Scientist: The target is the cell fate regulator YlbF from Anaerobranca, of the YheA/YmcA/DUF963 family.

Target sequence: MNIYDKAYELAKSLKELPEYKEYQRLAEIIKKDSNTLEILLDFRKKNYEIQKMQLAGKTVDPKKIEEGKKLYEIIKLNKYANDFLAMEYRLGKIILDLQRILGESIKMEFPVEDITH

Starting minibinder sequence: NSKSKEEELEEFLEEAVKAPYEVAKESIKRLKEKGTLTKESVKKVIKKGMKLFWNALLIYFILYLIIQ

The two are predicted to dock like this:
């Protein structure tokens, strides 16, 4: 069995996860509600920018943090949207664990230093 | 906001590829400069880079749902 056969088996197992099935079911419900999709999009974009700035060692504008909190409170009032985020979180943990396993097993080489002329 | 959802989707496809690499590269550079580059600090950088990549894919998926 080659490496791609094993990758396909993993993908099949991921599709059988209760978390994945529930995520897809919720996606089908939520896609009919454009207002909820827009709020979820805004929330995800806000969190992404905050995370990107934090990882780059930059100071995060407190206004961005407060905007994210307000969006999250709106999302929590919608059971389908709240459950959608919960499944994303659970799936995210699984994906990160799989990436960690692969990344630690292979031991990729890192750049040594910047090159200047 | 005048940008179309299709334009946003294309931008996040590029972002999903570029940003995790650039942020991880900058983080590794800072760890080297401080003399704190360890197996544990590298693992943290990789984990955070993959979280960023995952979050970009989630944004892409939401944009896909909106465009349908």
């Amino acid at each position: 069995m080659n490496i791609y056969d094993k990758a396909y088996e993993l993908a099949k197992s991921l599709k059988e996860l209760p978390e994945y099935k529930e995520y897809q079911r919720l996606a089908e419900i939520i896609k009919k509600d454009s207002n909820t999709l827009e709020i979820l999009l805004d929330f995800r974009k806000k969190n992404y920018e905050i995370q990107k700035m934090q990882l780059a060692g930059k100071t995060v504008d407190p206004k961005k943090i407060e905007e994210g909190k307000k969006l999250y409170e709106i999302i929590k009032l919608n059971k389908y949207a709240n459950d959608f985020l919960a499944m994303e979180y659970r799936l995210g943990k699984i994906i990160l664990d799989l990436q960690r396993i692969l990344g630690e097993s292979i031991k990729m080489e890192f750049p040594v230093e910047d090159i200047t002329h | 906001n005048s940008k179309s959802k299709e334009e946003e989707l294309e931008e996040f496809l590029e972002e999903a590829v570029k940003a995790p690499y650039e942020v991880a590269k900058e983080s590794i550079k800072r760890l080297k400069e401080k003399g704190t580059l360890t197996k544990e600090s590298v693992k943290k950088v990789i984990k955070k880079g993959m979280k960023l990549f995952w979050n970009a894919l989630l944004i892409y998926f939401i944009l896909y749902l909106i465009i349908q």

Colleague: All the structures and outcomes we discuss are computed, not measured.

Scientist: Does changing the binder's Glu8 to Leu and Lys39 to Leu improve or worsen predicted binding?

Colleague: It worsens it, so the starting design remains the incumbent. Glu8, in the first helix, forms a salt bridge with target Lys45, which leucine cannot keep. Position 39, in the second helix, makes no steady contact either way. The lost charge pair is a plausible cause.

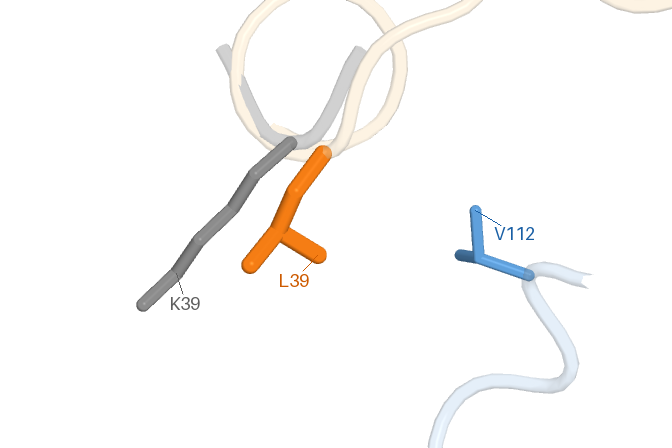
Lys39 to Leu near target Val112, with the old binder laid onto the new pose: old side chain gray, new orange, target residues blue. Dashes in these pictures mark polar contacts in a single prediction; the description keeps to bonds found in a majority of the models.

Scientist: Could Glu15 to Gln with Lys39 to Tyr strengthen binding?

Colleague: No, predicted binding stays level, and we keep the incumbent. Glu15 packs against and hydrogen-bonds to target Tyr48 and pairs with target Lys52, though it sits near the like-charged Glu49. Glutamine only grazes Tyr48, while Tyr39 gains contact with target Val112. Losses and gains may cancel.

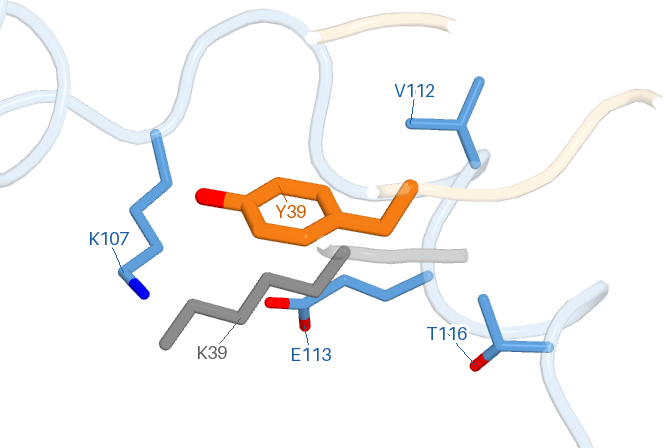
Lys39 to Tyr, with target Lys107, Val112, Glu113 and Thr116.

Scientist: How would you classify Glu6 to Arg with Ile62 to Leu?

Colleague: As affinity-enhancing in the prediction, and both substitutions carry forward. Neither residue at position 6 has a steady target contact. In the second helix, Leu62 keeps isoleucine's contacts with target Leu40, Leu41 and Arg44 and adds Phe84. Leucine may suit this largely hydrophobic patch, but the step cannot separate the two changes.

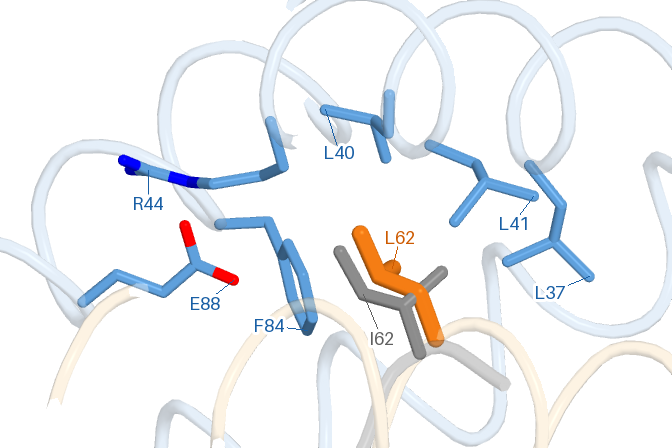
Ile62 to Leu, with target Leu37, Leu40, Leu41, Arg44, Phe84 and Glu88.

Scientist: Is Leu62 to Met with Leu65 to Ile better or worse?

Colleague: Much worse for predicted binding, so neither is kept. Met62 loses contact with target Arg44. Leu65 rests against target Lys31 and Leu37, whereas Ile65 only brushes Ala27 and Lys31. The salt bridges from binder Glu8 and Glu15 also disappear. Side-chain shape seems to matter here, since both replacements are still hydrophobic.

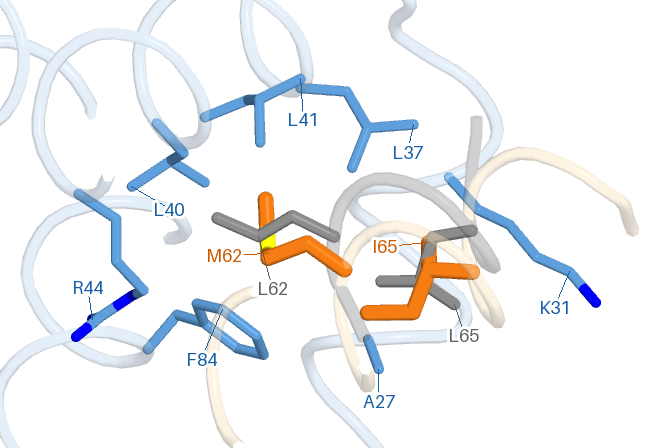
Leu62 to Met and Leu65 to Ile, with target Ala27, Lys31, Leu37, Leu40, Leu41, Arg44 and Phe84.

Scientist: Might Leu62 to Pro with Ile66 to Tyr boost binding?

Colleague: No, predicted binding falls sharply, and the incumbent stands. Ile66 lies against target Leu37 and Leu41, but the variant cannot be placed reliably enough to compare contacts. Proline lacks the backbone hydrogen-bond donor a helix needs, so it may distort this segment. Tyrosine could also contribute.

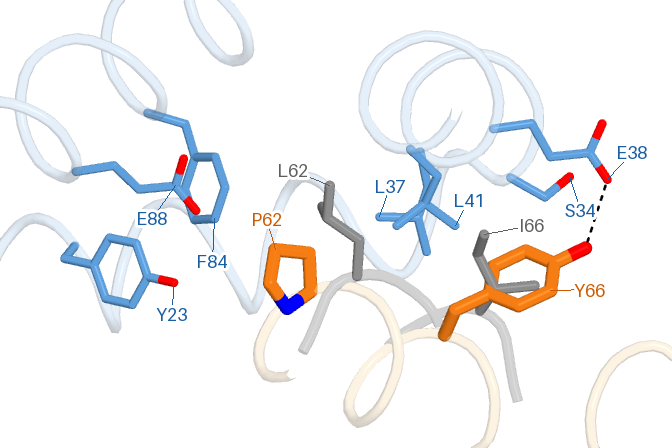
Leu62 to Pro and Ile66 to Tyr, with target Tyr23, Leu37, Glu38, Leu41, Phe84 and Glu88.

Scientist: Where would you place Leu58 to Lys with Ile66 to Arg?

Colleague: It is predicted to enhance affinity and becomes the incumbent. Arg66 keeps the packing on target Leu37 and Leu41 and adds a salt bridge to Glu38, while binder Lys5 loses its own bridge to that residue. Arginine's long stem and charged tip suit a hydrophobic patch beside an acid. Lys58, like leucine, touches target Arg44 and Glu88, though it brings a like charge near Arg44.

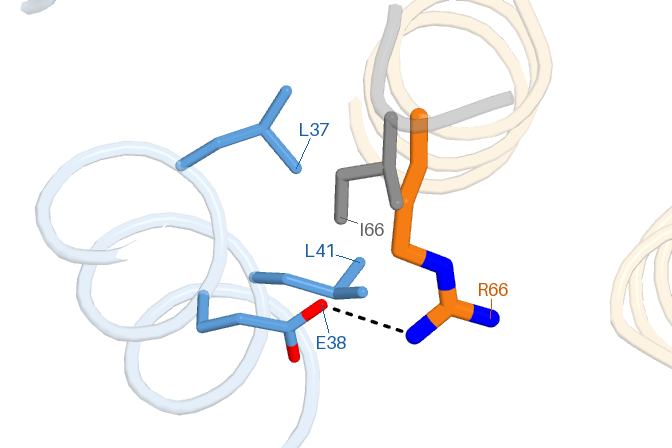
Ile66 to Arg, with target Leu37, Glu38 and Leu41.

Scientist: Do Pro20 to Val and Arg30 to Asn help or hurt?

Colleague: They hurt predicted binding and are dropped. Both sit in the first helix, where position 20 hardly reaches target Tyr48 with either residue. Arg30 hydrogen-bonds to the backbone of target Ala56, and the shorter asparagine apparently falls short. Binder Glu15 also loses its hold on Tyr48.

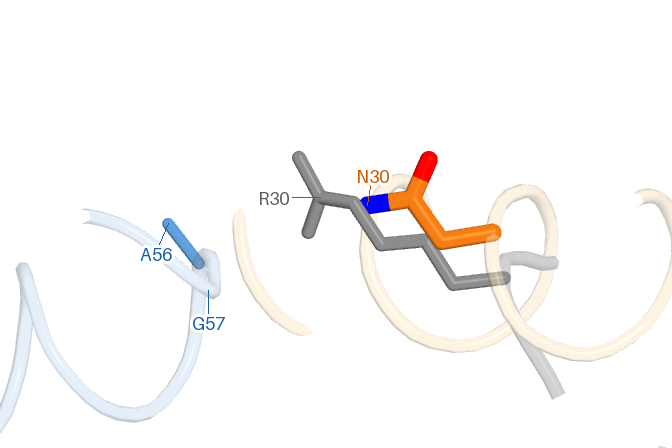
Arg30 to Asn, with target Ala56 and Gly57.

Scientist: Could Leu52 to Glu with Leu62 to Tyr tighten binding?

Colleague: No, binding is expected to weaken greatly, so the incumbent stays. Binder Leu52, in the second helix, packs against target Tyr48, Gln51 and Lys52. Glutamate gives these up and touches Leu55 instead. Tyr62 keeps leucine's partners and adds a hydrogen bond to target Glu88. Lost hydrophobic packing at 52, bulk at 62, or both may outweigh that bond.

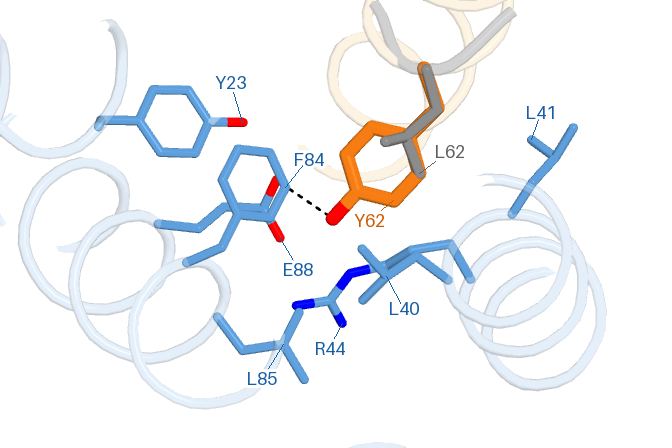
Leu62 to Tyr, with target Tyr23, Leu40, Leu41, Arg44, Phe84, Leu85 and Glu88.

Scientist: How do you rate Glu26 to Gln with Lys48 to Arg?

Colleague: Neutral for predicted affinity, and not adopted. Position 26 has no steady target contact before or after. Arginine at binder position 48 leans on target Leu55 as lysine does, so either long stem seems to serve.

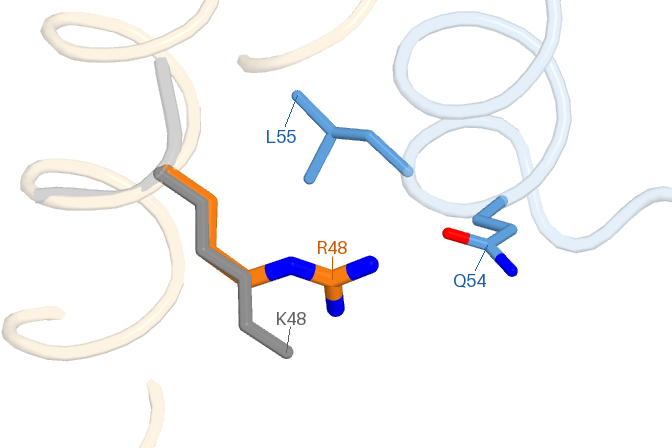
Lys48 to Arg, with target Gln54 and Leu55.

Scientist: Would Val23 to Ala with Ser27 to Gly improve or worsen binding?

Colleague: Neither; the prediction looks neutral, and the incumbent stays. Binder Val23 touches target Lys52, Leu55 and Ala56, while alanine keeps only Leu55. Position 27 makes just glancing contact either way. Binder Glu26 and Arg30 gain packing on target Ala56 and Gly57, respectively, which may compensate.

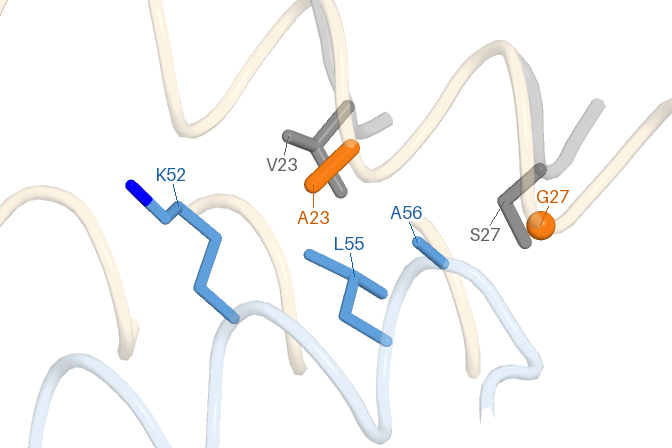
Val23 to Ala and Ser27 to Gly, with target Lys52, Leu55 and Ala56.

Scientist: Could Asn55 to His with Leu62 to Phe strengthen the interaction?

Colleague: No, the predicted loss is large, and neither is kept. Binder Asn55 hydrogen-bonds to target Gln51, whereas histidine only packs against it. Phe62 has the same partners as leucine. The missing bond or an awkwardly fitting ring could be responsible.

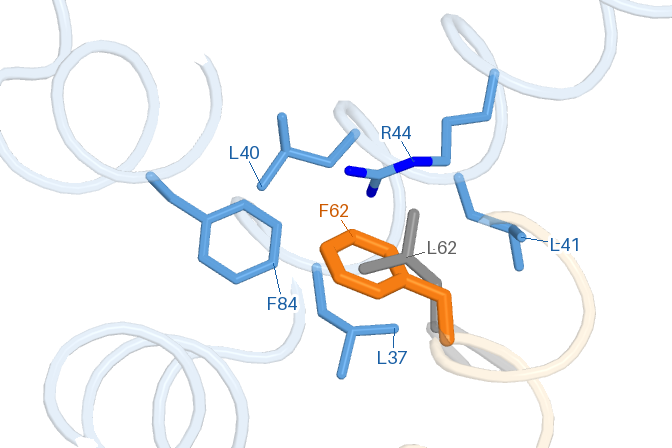
Leu62 to Phe, with target Leu37, Leu40, Leu41, Arg44 and Phe84.

Scientist: How would you class Lys58 to Leu with Leu62 to Ile?

Colleague: Neutral in the prediction, so we retain Lys58 and Leu62. Leu58 still touches target Arg44 and Glu88, without the like charge, and Ile62 keeps all of leucine's partners, including Phe84. Both are the starting residues, which suggests that Arg66, and possibly Arg6, matter more to the earlier gains.

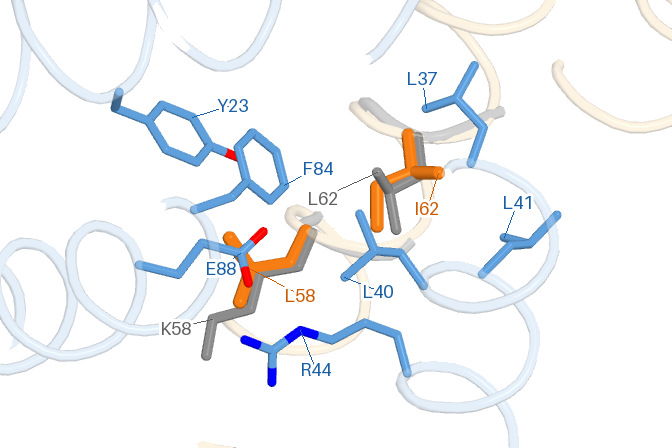
Lys58 to Leu and Leu62 to Ile, with target Tyr23, Leu37, Leu40, Leu41, Arg44, Phe84 and Glu88.

Scientist: Is Lys58 to Phe with Arg66 to Gln a gain or a loss?

Colleague: A loss in predicted binding, leaving the incumbent in place. Gln66 still packs on target Leu37 and Leu41, but the salt bridge to Glu38 becomes a hydrogen bond. Phe58 leaves target Arg44, keeps Glu88 and reaches Tyr23 and Gly92, while binder Phe61 loses target Phe84. The result fits a role for charge at 66, though the new ring may share the blame.

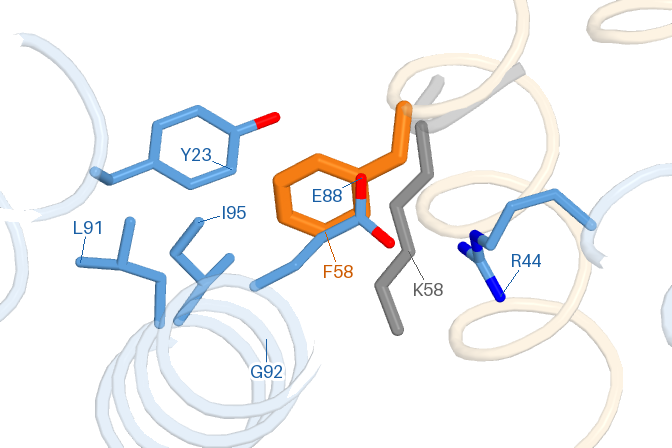
Lys58 to Phe, with target Tyr23, Arg44, Glu88, Leu91, Gly92 and Ile95.

Scientist: Might Glu15 to Arg with Leu62 to Met boost binding?

Colleague: No, predicted binding drops, and both are discarded. Arg15 has no steady contact, giving up target Tyr48 and Lys52, and binder Phe12 also leaves Tyr48. Met62 trades target Phe84 for Leu37. Since the variant with Gln15 holds level, the lost salt bridge may not be the whole explanation.

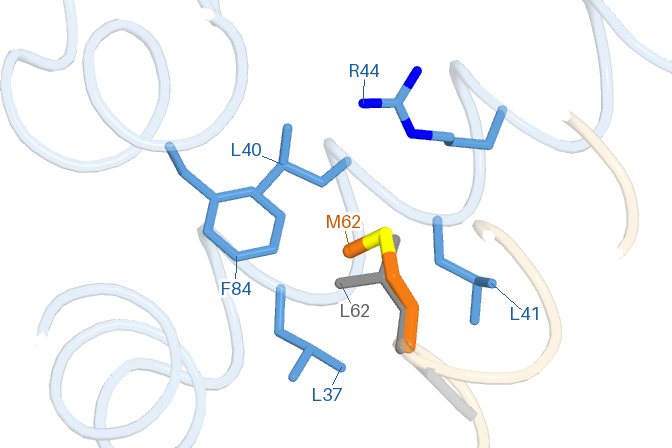
Leu62 to Met, with target Leu37, Leu40, Leu41, Arg44 and Phe84.

Scientist: Is Leu52 to Ser with Gln68 to Ile enhancing, reducing or neutral?

Colleague: Strongly affinity-reducing, by prediction, so the incumbent holds. Ser52 only skims target Tyr48 and loses Gln51 and Lys52. At the binder's tail, Gln68 rests on target Lys31, which isoleucine scarcely reaches. As with glutamate, a polar residue at 52 accompanies a large loss, suggesting that leucine's packing matters.

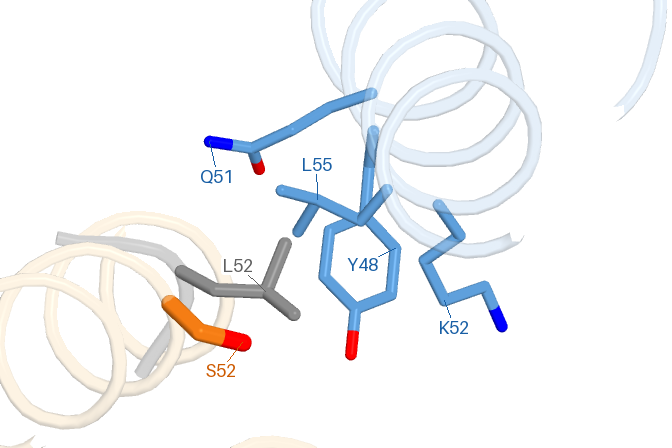
Leu52 to Ser, with target Tyr48, Gln51, Lys52 and Leu55.

Scientist: Does Arg30 to His with Leu62 to Phe improve or worsen binding?

Colleague: It greatly worsens predicted binding and is not kept. His30 loses the hydrogen bond to the backbone of target Ala56, and binder Met50 leaves target Gln99. Phe62 again keeps leucine's partners, so its contacts reveal no fault. Still, every variant with a ring at 62 fares much worse, hinting at limited room.

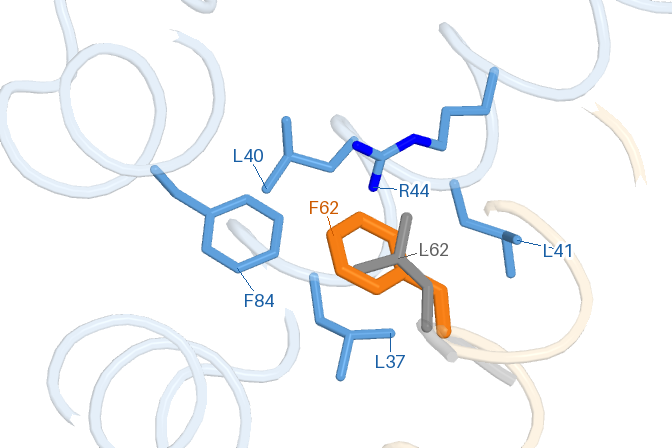
Leu62 to Phe, with target Leu37, Leu40, Leu41, Arg44 and Phe84.

Scientist: Which design is best overall?

Colleague: The one carrying Glu6 to Arg, Leu58 to Lys, Ile62 to Leu and Ile66 to Arg. It is predicted to bind far better than the start, with a confidently modelled interface.

Final sequence: NSKSKREELEEFLEEAVKAPYEVAKESIKRLKEKGTLTKESVKKVIKKGMKLFWNALKIYFLLYLRIQ

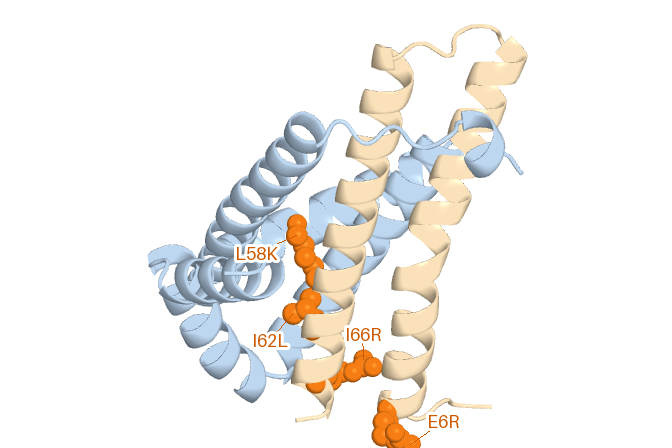
The final complex, target pale blue and binder pale orange, with side chains that differ from the start as orange spheres.

Scientist: So what does this target want from a binder?

Colleague: The predictions favor a second helix with leucine at 52 against target Tyr48, Gln51 and Lys52, and leucine or isoleucine at 62 against target Leu40, Leu41, Arg44 and Phe84. At 66 they favor arginine, which covers target Leu37 and Leu41 while pairing with Glu38. Binder Trp54, Ile59 and Phe61 add hydrophobic packing, but are never varied.

Polar contacts that look worth keeping run from binder Glu8 to target Lys45, binder Arg30 to the target's Ala56 backbone, and binder Asn55 to target Gln51. Position 58 accepts lysine or leucine, and binder positions 23, 26, 27 and 48 tolerate the changes tried.

The predictions argue against polar residues at 52, shorter side chains at 30, and proline, methionine or aromatic rings at 62. Because substitutions always come in pairs, the firmest lessons are those that recur across steps.